Design review of a nanobody against an EfeO-type cupredoxin-like domain

The target is an EfeO-type cupredoxin-like domain-containing protein from unclassified candidate division Zixibacteria.

Target sequence: MGANHPKEEEGIIMEPTTPKKTVAVVTDGESFTVAPGQVTMYAGDTVEFHNLTGQEMTIIFPEINIFGKNMVATAPDETVSLTIPEGFTKYGSYPYAVYFQSRRVFAHASMPIIIIYPRRD

Starting nanobody, numbered sequentially along the chain: DVQLQASGGGSVQAGGSLRLSCVASQNLNIFASMGWYRQVPGSQRERVALITPETTEYAGSVEGRFTISRDNAKNSIYLQMNNLKPEDSAVYYCRASAWRLYWGQGTQVTVSS

Predicted structure:
């Protein structure tokens, strides 16, 4: 049972706590799902991928420049943090894939997407 | 086709130091990350330290005592382990992440009181 009262912030307002985005990769035993399927990010933001599938997975980024990596393999229960460069300016939608080598399948569902917007500030 | 060779384990008294080395058969540039993991009999492997070109991460139990580093010219990563404790005793494995995970053979670290 999660606490419903978050720790009190000091009320310090700097733009400044960049919220961490989280993607869980899960399975029901038959198929694999990336949740959420879309993540909105700004330059400098970090996303965490949580491998909750019980098996090795590989995240595949066709556009290398959003995180500086094309492929990242992870173990069961592992979390990987990936950060968009601060100077990134090619805003738009960046599909990616999640592959499971032991099963030779991709995560099934809508194509997962990272959407990068300019910062409003 | 990636091979990792770990070495540098041994026996040491509590409070002592060891340095582990892991040599890859490929340039480190092909890896998204490398790291050190350890395992005691009957337990799952646990991550000890992780290194990317941009970052390092440590398990809380070793932070401040262990330092991971990499030397691209020698295709190697290292784990400097200072102020060793008996609970650090384990088989240590290096790992590389690319299109899949690659593991080295283990090297035994034994810390006596």
């Amino acid at each position: 049972m999660g606490a419903n009262h978050p720790k009190e912030e000091e009320g310090i307002i700097m733009e400044p706590t960049t919220p961490k985005k989280t993607v869980a990769v899960v399975t029901d035993g038959e198929s694999f799902t990336v949740a959420p399927g879309q993540v909105t990010m700004y330059a400098g933001d970090t996303v965490e991928f949580h491998n909750l599938t019980g098996q090795e997975m590989t995240i595949i980024f066709p556009e290398i420049n959003i995180f500086g990596k094309n492929m990242v393999a992870t173990a069961p229960d592992e979390t990987v943090s990936l950060t968009i460069p601060e100077g990134f300016t090619k805003y738009g939608s960046y599909p990616y894939a999640v592959y499971f080598q032991s099963r030779r399948v991709f995560a099934h569902a809508s194509m997962p997407i990272i959407i990068i917007y300019p910062r409003r500030d | 086709d990636v091979q990792l060779q770990a070495s540098g384990g041994g026996s040491v008294q509590a409070g002592g130091s060891l340095r582990l080395s892991c040599v890859a058969s490929q340039n480190l540039n092909i890896f998204a990350s490398m790291g050190w993991y350890r395992q005691v009999p009957g337990s799952q492997r646990e991550r000890v330290a992780l290194i990317t070109p941009e970052t390092t991460e440590y398990a809380g139990s070793v932070e401040g005592r262990f330092t991971i580093s990499r030397d691209n010219a020698k295709n190697s990563i290292y784990l400097q382990m200072n102020n060793l404790k008996p609970e650090d005793s384990a088989v240590y494995y290096c790992r590389a992440s690319a299109w899949r995970l690659y593991w080295g053979q283990g090297t035994q670290v034994t810390v006596s009181s």

All structures and binding outcomes here come from computed predictions of each variant's interface, not from measurements.

The first trial is Ala98Gly, in the binder's CDR3. With this change, the binder is predicted to hold the target more firmly than the starting design does. Both residues make a backbone-to-backbone hydrogen bond with target Ala73, while elsewhere binder Tyr37 loses its hydrogen bond to target Glu78. The contacts do not explain the gain, though glycine may let the loop settle more easily against the target strand. The variant becomes the baseline.

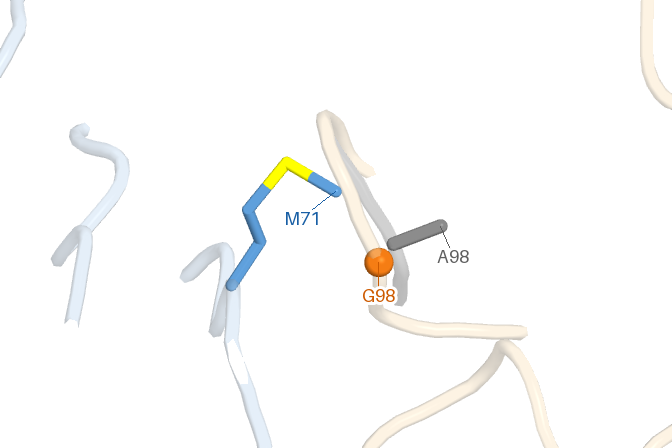
Ala98Gly near target Met71, with the old side chain in gray, the new one in orange and the target's residues in blue. Each close-up shows one of several predicted models, with close polar atoms joined by dashes; the text goes by what most predictions agree on, which may be fewer bonds.

The Ala32Asn variant, changed in CDR1, looks like a worse binder than the baseline in the prediction. Ala32 rests against target Lys69 and Val72, and its backbone hydrogen-bonds to Lys69. Asparagine still touches Lys69 and bonds to the backbone of target Met71, but gives up the Lys69 bond and the Val72 contact. That seems a poor exchange, and alanine stays.

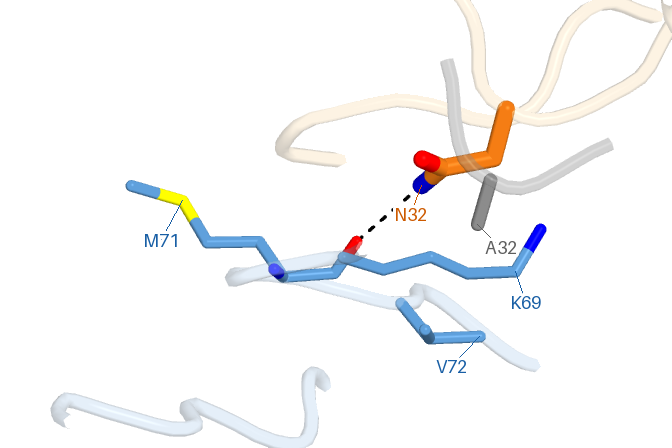
Ala32Asn with target Lys69, Met71 and Val72.

The Trp99Tyr variant in CDR3, modelled in complex with the target, is seemingly a much weaker binder. Trp99 lies against target Ile60, Met71, Tyr99 and Gln101, with its backbone bonded to target Thr58. With tyrosine, the binder cannot be placed reliably. The smaller, more polar ring probably covers this largely hydrophobic patch less well than the indole, and the change is dropped.

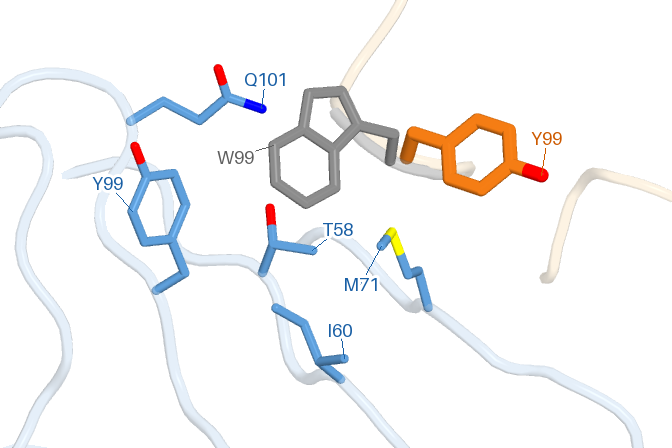
Binder Trp99Tyr among target Thr58, Ile60, Met71, Tyr99 and Gln101.

Introduce Leu101Tyr in CDR3 and the result is a large decline in predicted binding. Leu101 nestles against target Glu56, Ala73, Thr74 and Ala75, and its backbone bonds to Glu56. The variant has no dependable bound arrangement, perhaps because a long, rigid phenol fits poorly where leucine sits. The baseline stands.

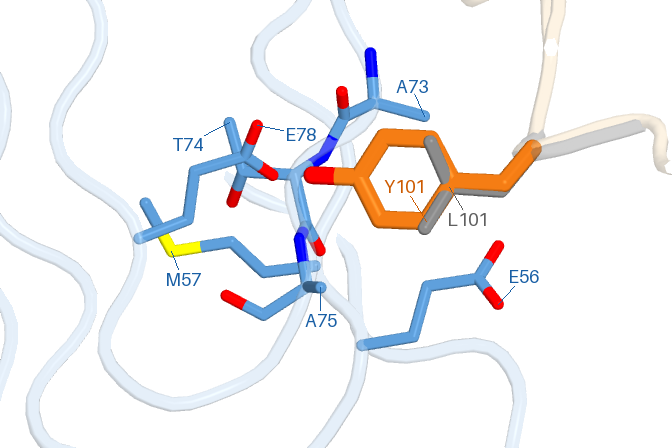
Leu101Tyr laid onto the baseline's pose, with target Glu56, Met57, Ala73, Thr74, Ala75 and Glu78.

With Arg100Gln, also in CDR3, the binder is expected to hold the target far less firmly. Arg100 only grazes target Glu56, Thr58, Ala73 and Gln101, yet glutamine leaves the binder's position uncertain. Such light contacts do not account for the loss, although the positive charge may matter near Glu56. Arginine is retained.

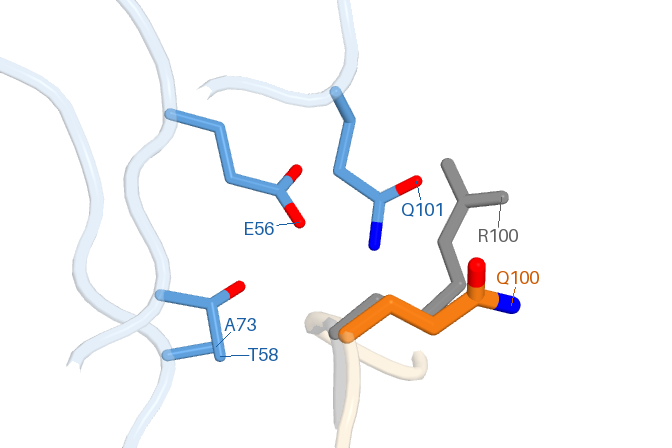
Arg100Gln laid onto the baseline's pose, with target Glu56, Thr58, Ala73 and Gln101.

The Ala32Trp variant looks, as computed, like a far worse binder than the baseline. Alanine fits against target Lys69 and Val72 with only a methyl group, and no convincing complex emerges with an indole in its place. Crowding between CDR1 and the target is a plausible cause. The change is discarded.

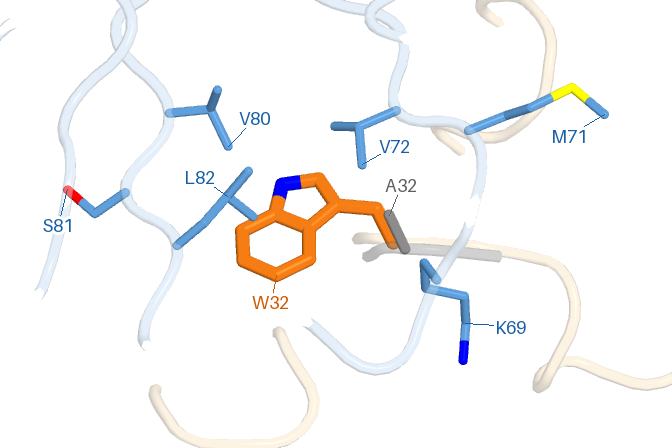
Ala32Trp with target Lys69, Met71, Val72, Val80, Ser81 and Leu82.

Modelled with the target, the CDR1 variant Leu28Ile appears to be a stronger binder. Neither leucine nor isoleucine keeps consistent contact with the target, so the contacts offer no explanation. A side chain that branches closer to the backbone might influence the shape of the loop. Leu28Ile joins Ala98Gly in the baseline.

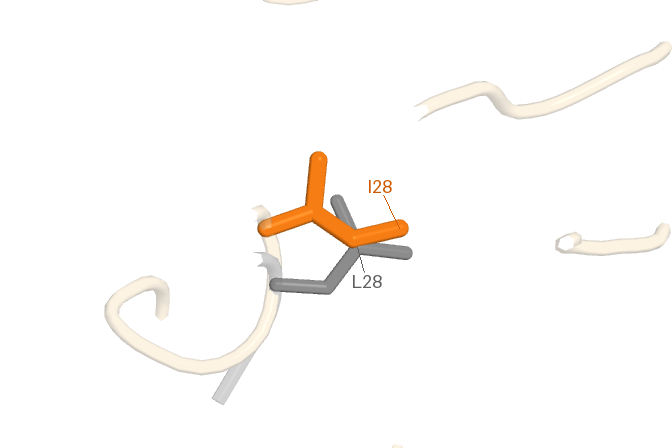
Leu28Ile, with no target residue close enough to be drawn.

Introduce Leu101Phe and predicted binding falls steeply. Leucine's fit against target Glu56 and the stretch from Ala73 to Ala75 gives way to an unreliable placement of the whole binder. Phenylalanine has no hydroxyl, so that group alone is unlikely to explain the earlier tyrosine result. The ring itself may be the problem, and leucine stays.

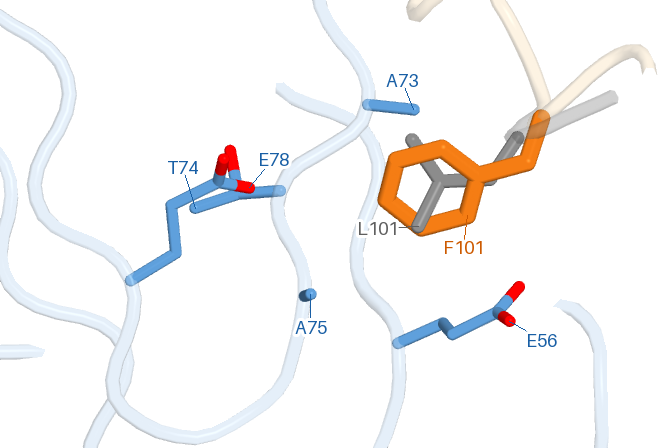
Leu101Phe with target Glu56, Ala73, Thr74, Ala75 and Glu78.

With Leu101Thr, the binder is predicted to grip the target much less firmly. No well-defined complex is found to compare with leucine's packing on target Glu56, Ala73, Thr74 and Ala75. Threonine is shorter and more polar, so it probably supplies too little nonpolar surface. Avoiding bulk is apparently not enough here, and the baseline is unchanged.

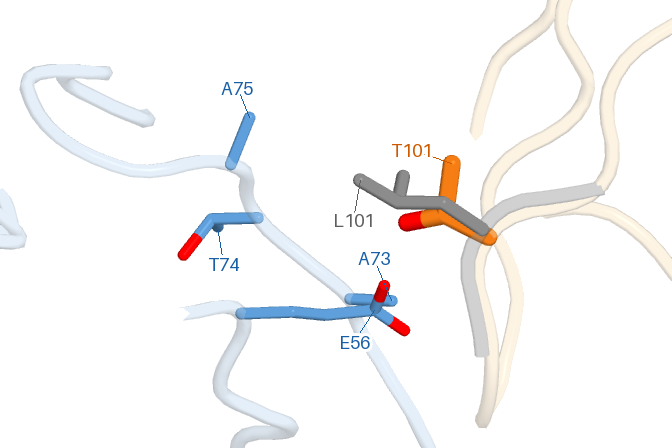
Leu101Thr laid onto the baseline's pose, with target Glu56, Ala73, Thr74 and Ala75.

The Arg100Tyr variant looks like a much poorer binder than the baseline when modelled. Arginine's glancing contacts with target Glu56, Thr58, Ala73 and Gln101 have no clear counterpart, because the variant does not dock convincingly. Tyrosine is large and can donate a hydrogen bond, which suggests that those properties cannot replace arginine's charge or flexibility. It is not kept.

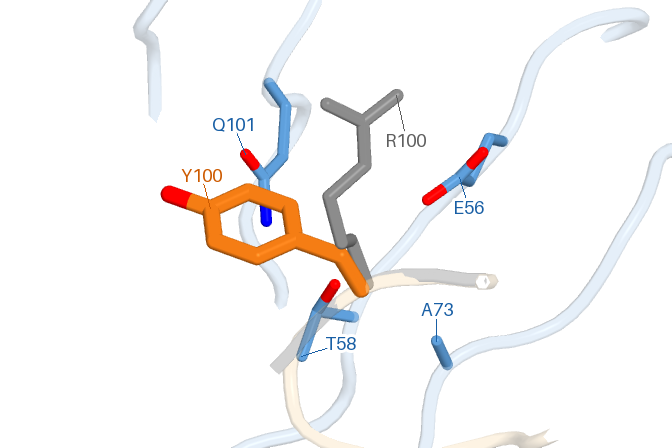
Arg100Tyr laid onto the baseline's pose, with target Glu56, Thr58, Ala73 and Gln101.

The next trial repeats Leu101Tyr, now on the baseline containing Ile28. Modelled in complex with the target, this variant is seemingly a far weaker binder. Leucine has the same contacts as before, with target Glu56 and Ala73 through Ala75, and tyrosine again yields no trustworthy placement. The CDR1 change does not appear to make the ring acceptable, so Leu101 remains.

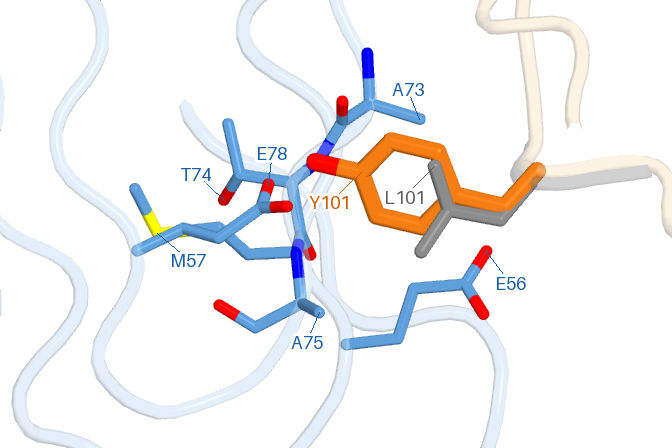
Leu101Tyr laid onto the pose of the Ile28 baseline, with target Glu56, Met57, Ala73, Thr74, Ala75 and Glu78.

Introduce Arg95Lys in CDR3 and what follows is a sharp decline in computed binding. Arg95 forms a salt bridge with target Glu78, whereas the lysine variant has no settled position on the target. Since the charge is preserved, the site probably depends on arginine's longer reach or on the hydrogen-bonding geometry of its flat guanidinium group. Arg95 stays.

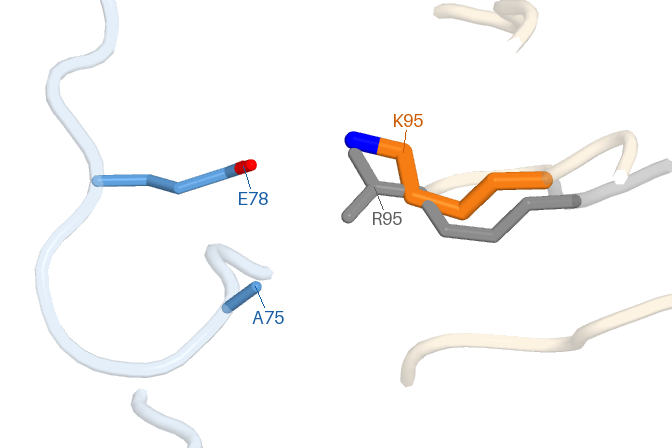
Arg95Lys with target Ala75 and Glu78.

With Pro53Asp, in CDR2, the binder is predicted to hold the target more firmly. Proline has no lasting target contact, but aspartate forms a salt bridge with target Lys69. The backbones of binder Asn29 and Phe31 also gain hydrogen bonds to that lysine, while binder Ala32 stops packing against it. The carboxylate may steady the flexible lysine where CDR1 can reach it. Pro53Asp enters the baseline alongside Leu28Ile and Ala98Gly.

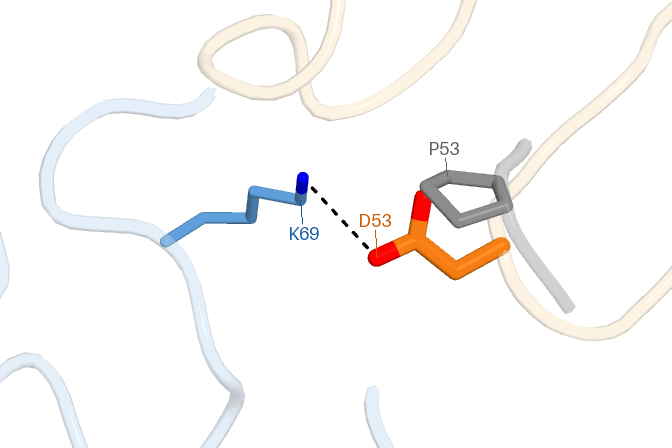
Pro53Asp with target Lys69.

The Leu101Val variant looks like a far worse binder than the baseline in the prediction. Leucine spans target Glu56, Ala73, Thr74 and Ala75, while valine leaves the complex poorly defined. Valine is also aliphatic, but it is shorter and branches earlier. Together with the threonine and aromatic results, this points to a need for leucine's particular length and shape. The change is dropped.

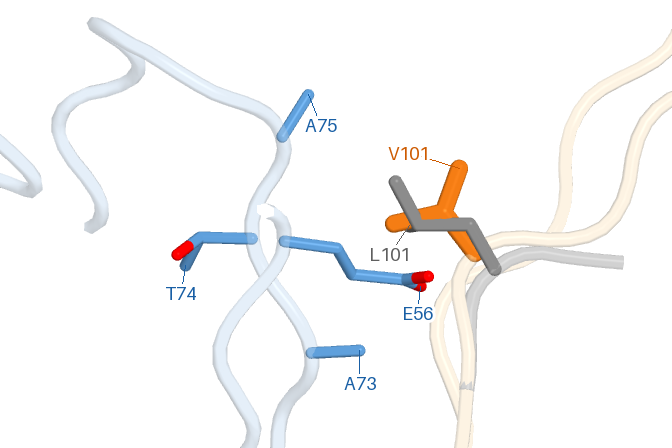
Leu101Val with target Glu56, Ala73, Thr74 and Ala75.

The Ile30Tyr variant in CDR1, modelled with the target, seems about the same as the baseline as a binder. Isoleucine and tyrosine each only brush target Lys69, so this side chain probably contributes little to the interface and has room to vary. The baseline keeps Ile30.

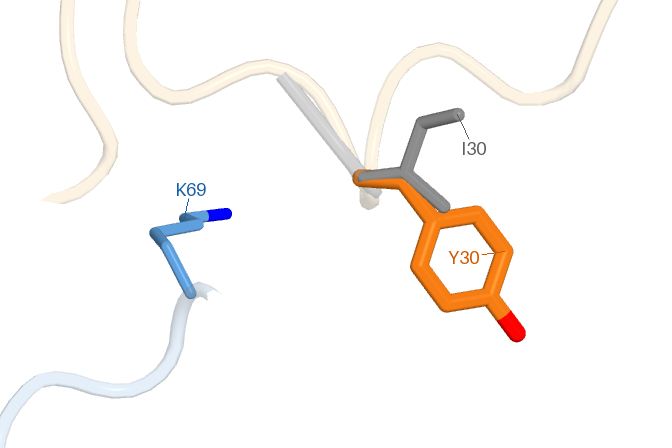
Ile30Tyr with target Lys69.

Introduce Arg100Leu and the outcome is a large drop in expected binding. Leucine packs against target Gln101, which arginine only skims, but neighbouring binder Trp99 loses both its backbone hydrogen bond and its packing with that residue. Given the glutamine and tyrosine results, arginine may help keep this part of CDR3 in position, possibly through its charge. It is retained.

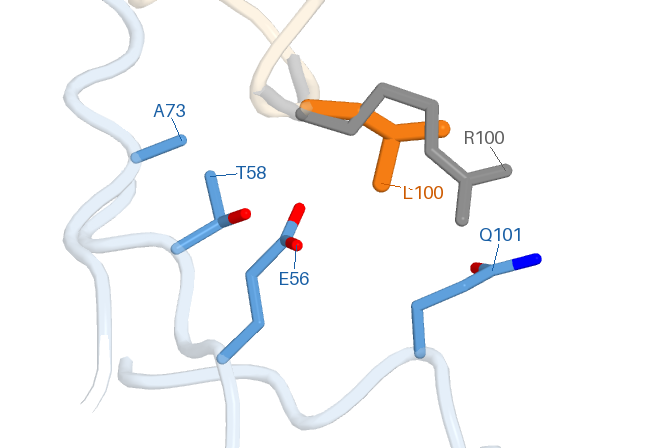
Arg100Leu with target Glu56, Thr58, Ala73 and Gln101.

With Ala32Asp, the binder is computed to hold the target far less firmly. Aspartate keeps alanine's contact with target Val72 and adds packing and a salt bridge with target Lys69. However, that lysine loses its salt bridge to binder Asp53 and its hydrogen bonds to the backbones of binder Asn29 and Phe31. The new carboxylate seems to draw Lys69 out of a better arrangement, and alanine stays.

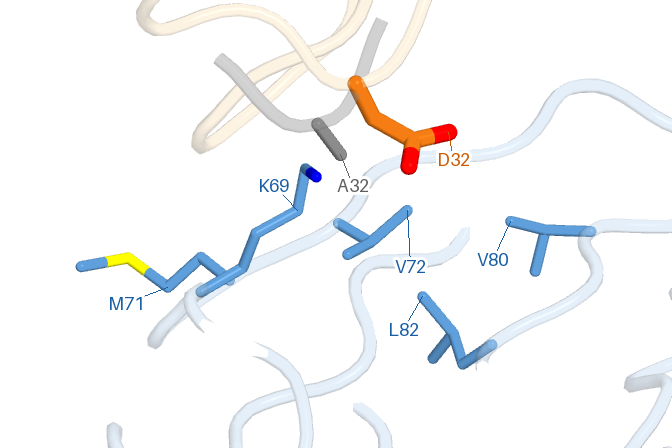
Ala32Asp with target Lys69, Met71, Val72, Val80 and Leu82.

The best design overall is Leu28Ile+Pro53Asp+Ala98Gly. It is predicted to bind far better than the starting nanobody, and its interface is modelled with confidence.

Final sequence: DVQLQASGGGSVQAGGSLRLSCVASQNINIFASMGWYRQVPGSQRERVALITDETTEYAGSVEGRFTISRDNAKNSIYLQMNNLKPEDSAVYYCRASGWRLYWGQGTQVTVSS

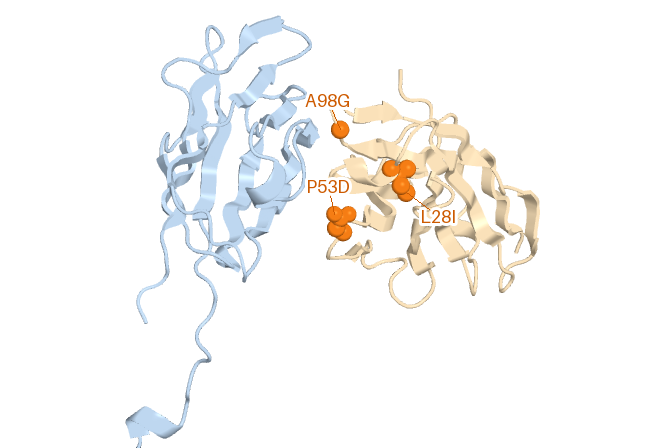
The whole final complex, with the target in pale blue, the binder in pale orange and the side chains that differ from the start as orange spheres.

The predictions favor a binder whose CDR3 lies against the target strand around Ala73, with Ser97 and Gly98 bonded to that residue's backbone. Glycine is preferred to alanine at binder position 98. Position 99 calls for tryptophan, covering target Ile60, Met71, Tyr99 and Gln101, and position 101 for leucine, fitting against target Glu56 and Ala73 through Ala75. Arginine is favored at binder position 95 for its salt bridge to target Glu78, which also pairs with the untested framework residue Arg47. It is also favored at position 100, despite making so little contact.

Around target Lys69, the predictions favor an aspartate at binder position 53, supported by the backbones of Asn29 and Phe31, with a small alanine at position 32 resting on target Val72. Isoleucine is preferred to leucine at binder position 28 for reasons the contacts do not show, and position 30 accepts isoleucine or tyrosine.

The changes to avoid, on the same computed evidence, are aromatic or shorter side chains at binder position 101, neutral ones at 100, and larger or polar ones at 32. Even the conservative swaps to lysine at 95 and tyrosine at 99 are strongly disfavored, as are new contacts that displace the existing bonds to target Lys69 or Gln101.